Side-chain edits in a minibinder against a Bacillus Tox-REase-7 domain-containing protein

Target sequence: MKKEENDKEVKRLTRERNKLANKLDTKDVISDRYDLEVPKEYERKIDNSKYFSHDKGDFGEEVTKILARQNNLGKDVSDLFQVGRNGIDAAFLSEGPPPKLTIIESKASDSASFSYSDKQKKGGNAYFQDMVKSKDSRYASFRGNLAELRKKNPGLQFDFIRVETDIKITDIGFGVDELQVKNWKKID

Starting binder, 64 residues: MRDRFDSFADYMAYQYRYLASGPDRGEPRQQRKARDLRAVIEAYLRRNPDLPADERRLLEEALA

The site combined a hydrophobic patch (target F52, I169 and F174) with several acidic residues (target D110, D166, D171, D177 and E178). The binder's opening loop ran alongside target residues 50 to 53, its first helix covered the patch, and its second helix faced the acids. All structures and outcomes here were computed, with no affinity measurements behind them. Each mutant was built on, and compared with, the best design so far.

Q15Y + R29G, written here as Q15→Y + R29→G, was predicted to diminish binding. Binder Q15, in the first helix, had hydrogen-bonded to the backbone of target D110, while binder R29, in the second, had formed salt bridges with target D166 and E178. The mutant could not be placed reliably, so the effects of a bulky ring and a lost charge remained unresolved.

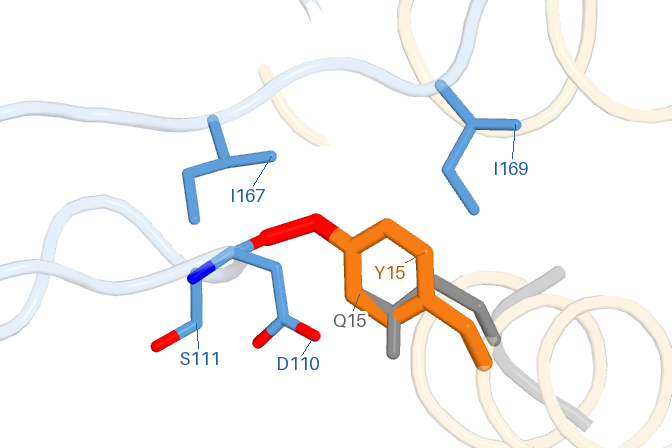
Q15→Y near target D110, S111, I167 and I169, with the old side chain gray, the new one orange and target residues blue. Throughout, dashed lines are the polar contacts of just the one model drawn; the text counts only contacts that most of the models share.

D3→L + A43→L came out ahead in the prediction and became the best design so far. In the opening loop, residue 3 gave up its backbone pairing with target F52 and paired with target S53. In the second helix, L43 reached target D171, which alanine had not steadily touched. The binder also shifted, losing contacts with target Y51 and F52, so neither edit could be credited alone.

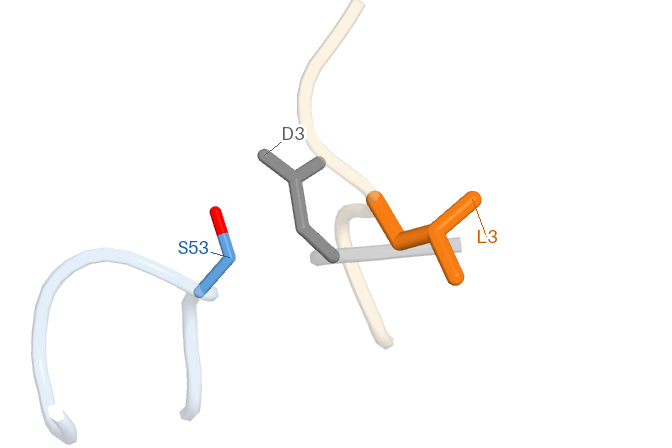
D3→L beside target S53.

Y11→L + R32→Y was a far poorer predicted binder, with no dependable pose. Binder Y11, in the first helix, had rested on target I169 and F174 while hydrogen-bonding to target D110, a dual role leucine cannot fill. Tyrosine likewise could not replace the salt bridge from binder R32, in the second helix, to target D177.

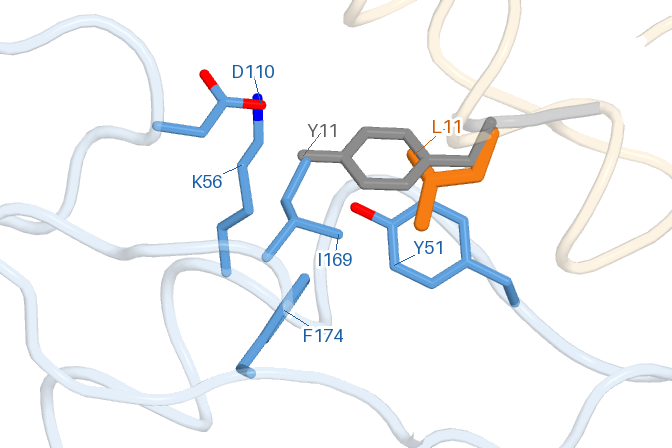
Y11→L, overlaid on the earlier pose, with target Y51, K56, D110, I169 and F174.

L37→K + E55→P was predicted to be strongly deleterious, and its placement was uncertain. Binder L37, in the second helix, had leaned on target I169, where a charge would probably be costly to bury. Binder E55 had only grazed the target, but proline might have disturbed its third helix.

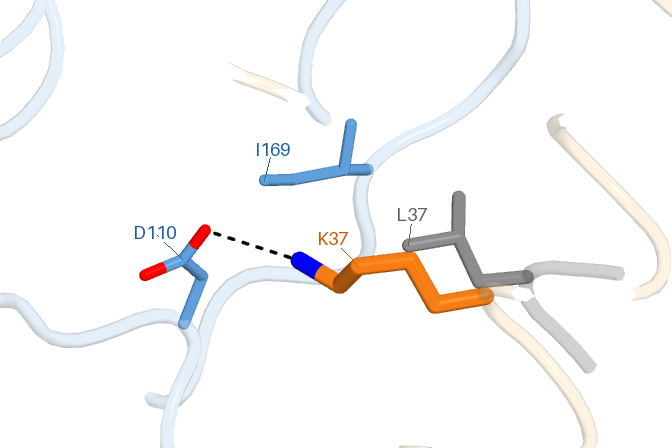
L37→K near target D110 and I169.

F5→Y + F8→L fell far behind in the prediction. Binder F5, in the opening loop, had no steady contact at this stage, whereas F8, in the first helix, lay against target I169, I172 and G173. The smaller leucine may have underfilled that space, although no trustworthy pose emerged to show it.

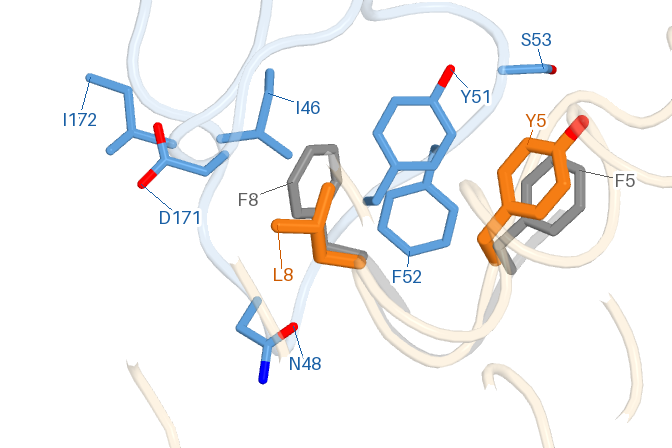
F5→Y + F8→L, overlaid on the earlier pose, near target I46, N48, F52 and I172.

Q30→Y + V40→A, both in the second helix, was predicted to boost binding and was carried forward. Binder Y30 preserved glutamine's hydrogen bond to the backbone of target S111 and added packing against that residue. Binder A40 touched only target T170, where valine had also met I169 and D171. Binder F5 regained target F52. The added ring or a closer fit around alanine could have been responsible.

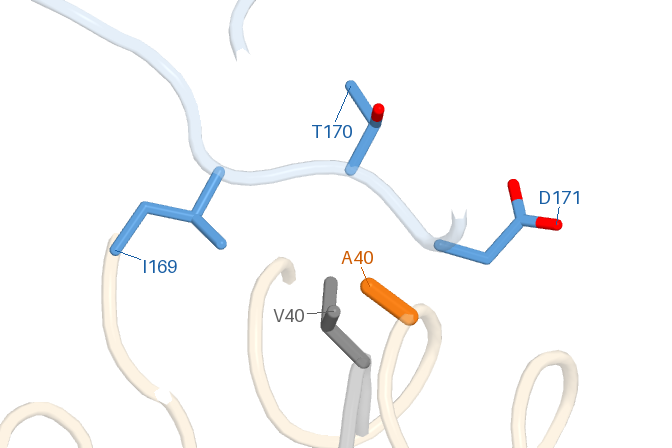
V40→A facing target I169, T170 and D171.

L19→M + R29→M was predicted to be neutral and was not retained. Binder M19, in the first helix, merely brushed target D110. Binder M29 stayed against target A112 but lost the salt bridge to target D166. That bridge therefore seemed dispensable, although new ones from binder D24 to target R15 and K19 may have compensated.

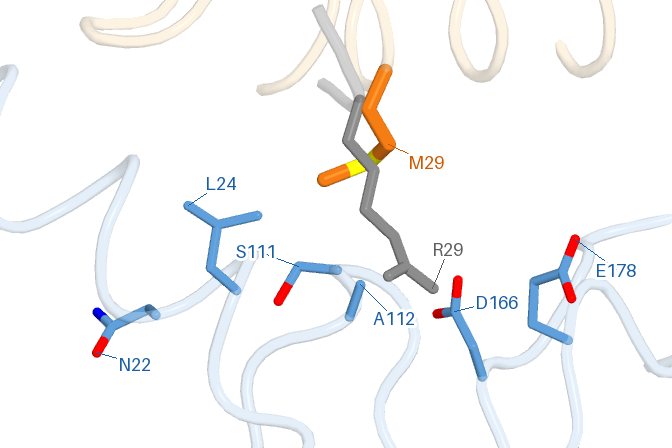
R29→M near target N22, L24, A112, D166 and E178.

Y11→W + R47→K was predicted to diminish binding sharply, leaving the pose unresolved. Tryptophan is larger than tyrosine and lacks the hydroxyl suited to target D110. At the end of the second helix, lysine kept the charge that binder R47 had offered target D171, but with shorter reach. Either change might have mattered.

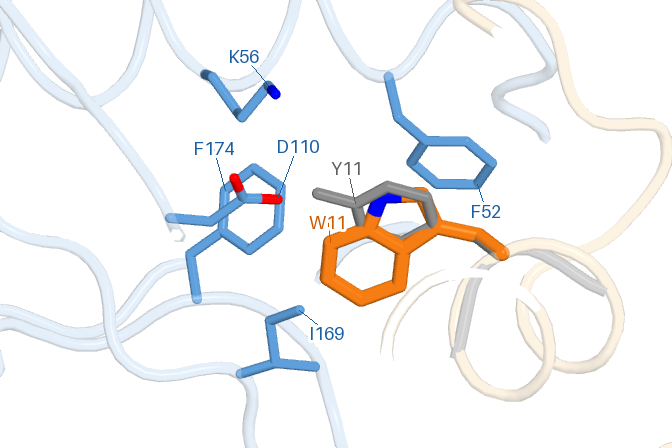
Y11→W, overlaid on the earlier pose, with target F52, K56, D110, I169 and F174.

L43→A + A53→P was a better predicted binder and became the best design so far. The restored alanine still touched target D171, suggesting that leucine's bulk was unnecessary. Binder residue 53 made no steady target contact before or after. Proline may have stiffened the start of the third helix, but the contacts did not explain the gain.

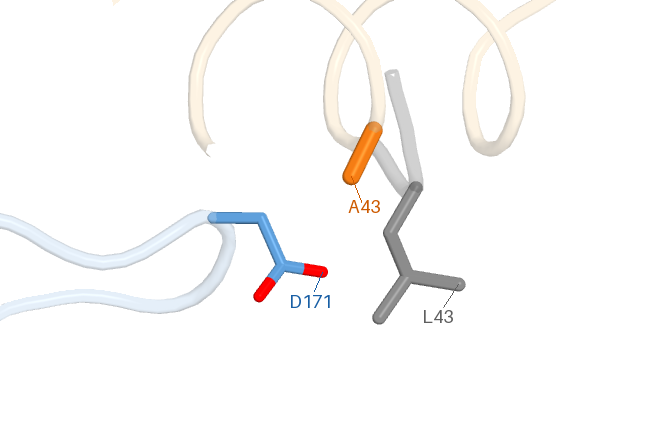
L43→A beside target D171.

R29→A + A40→K came out far behind in the prediction, without a credible pose. Binder residue 29 lost the long side chain that had reached target A112 and D166, and residue 40 placed a long, charged one where alanine had met target T170. Since methionine had been tolerated at 29, lost packing or crowding seemed likelier causes than the missing salt bridge.

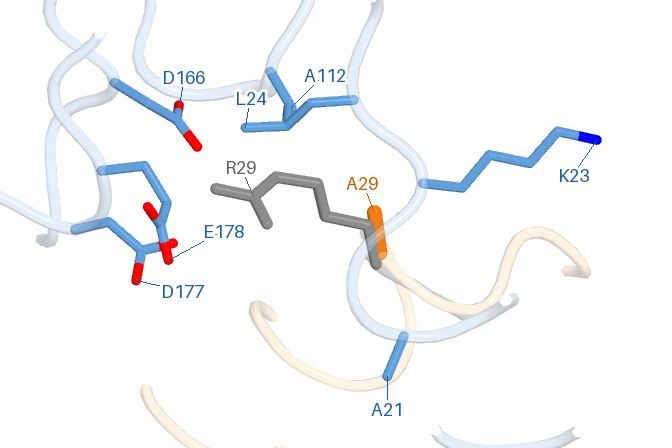
R29→A, overlaid on the earlier pose, near target L24, A112, D166 and E178.

R32→E + N48→G was predicted to be deleterious. Binder E32 lost the salt bridge to target D177, as expected on reversing the charge, and glycine removed a glancing contact from the loop after the second helix. The binder shifted, and new contacts from its F8 to target N48 and F174 apparently did not compensate.

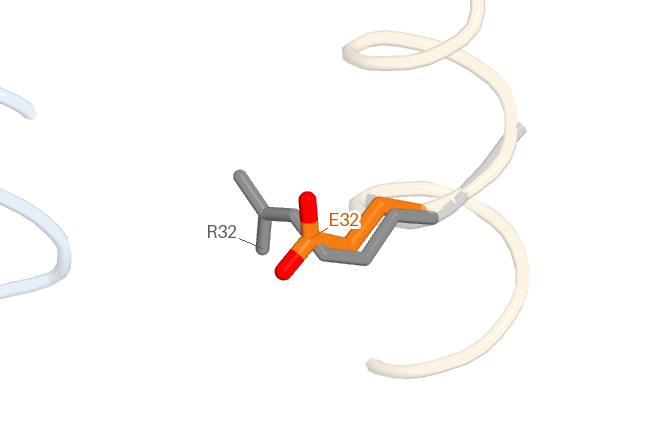
R32→E, with the old binder overlaid on the new pose and no target residue close enough to draw.

L3→N + R4→L left predicted binding essentially unchanged and was set aside. Binder residue 3 exchanged backbone pairing with target H54 for a hydrogen bond to target S53. Binder L4 rested on S53, giving up arginine's hydrogen bond and packing with target Y51. This end of the loop appeared adaptable.

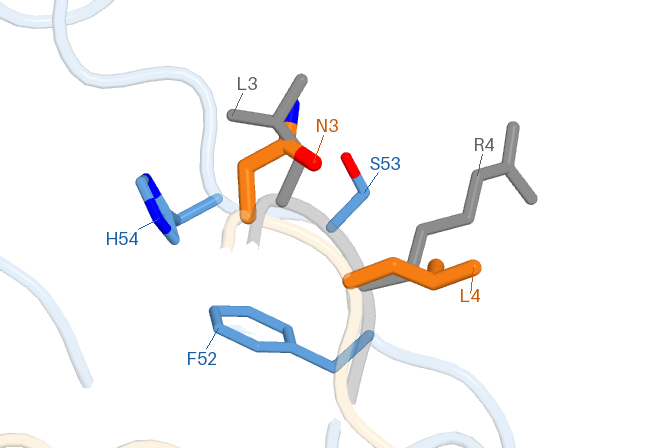
L3→N + R4→L, with the old binder overlaid on the new pose, beside target F52, S53 and H54.

Y11→W + R32→K was a much poorer predicted binder. Binder K32 kept the salt bridge to target D177, and W11 kept the hydrophobic patch and the hydrogen bond to target D110. However, W11 no longer touched target H54, and binder M12 lost target I169. Both mutants containing W11 fared badly, which suggested a poor fit for the larger ring, though it was never tested alone.

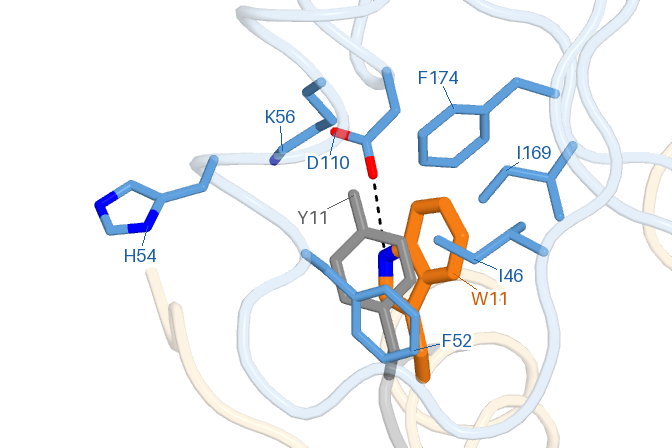
Y11→W among target I46, F52, H54, K56, D110, I169 and F174.

D6→E + S7→T came out behind in the prediction. Both binder loop residues had only skimmed the target between S49 and F52. E6 lost that contact, while T7 stayed marginal. These small differences did not account for the result.

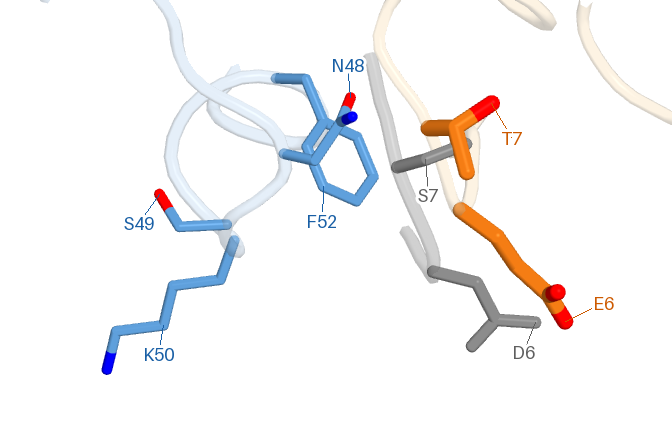
D6→E + S7→T near target N48, S49, K50 and F52.

A40→R + A43→E was predicted to be strongly deleterious. Binder R40 gained a salt bridge to target D171, but E43 put a negative charge beside the same aspartate. Binder F8 lost target G173, and binder Y44 lost D171. Repulsion and crowding plausibly outweighed the new bridge.

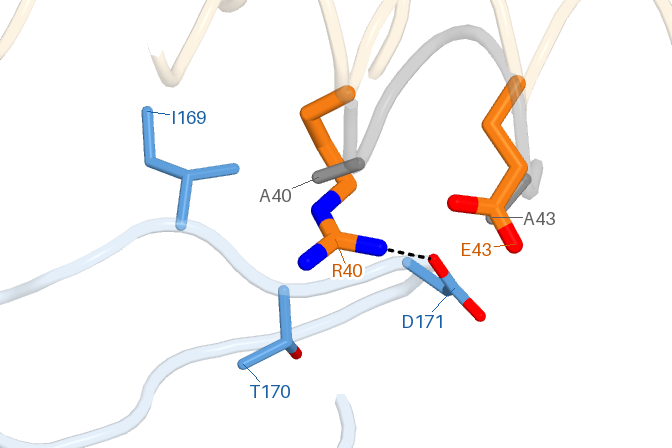
A40→R + A43→E facing target I169, T170 and D171.

The best design overall carried D3→L + Q30→Y + V40→A + A53→P, with position 43 back at alanine. It was a far better predicted binder than the start, with a confidently modelled interface.

Final binder: MRLRFDSFADYMAYQYRYLASGPDRGEPRYQRKARDLRAAIEAYLRRNPDLPPDERRLLEEALA

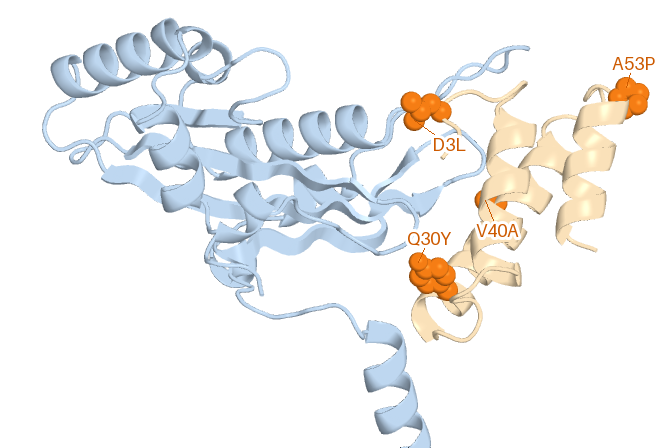
The final complex, with the target pale blue, the binder pale orange and side chains differing from the start as orange spheres.

Because the edits came in pairs, individual preferences remain inferences. The predictions favor covering target I169 and its neighbours with binder F8, Y11, M12 and L37, with Y11 and Q15 also hydrogen-bonding to target D110. They favor positive side chains facing the acids: binder R32 at target D177, K33 at target D166 and D177, and R47 at target D171. Binder position 29 appears to need length more than charge, position 30 suits tyrosine against target S111, and positions 40 and 43 suit alanine. The opening loop pairs with the target through its backbone and tolerates some variation at positions 3 and 4. The predictions argue against replacing the aromatics at binder positions 8 and 11, putting charge at 37, long basic residues at 40, or acids at 32 and 43.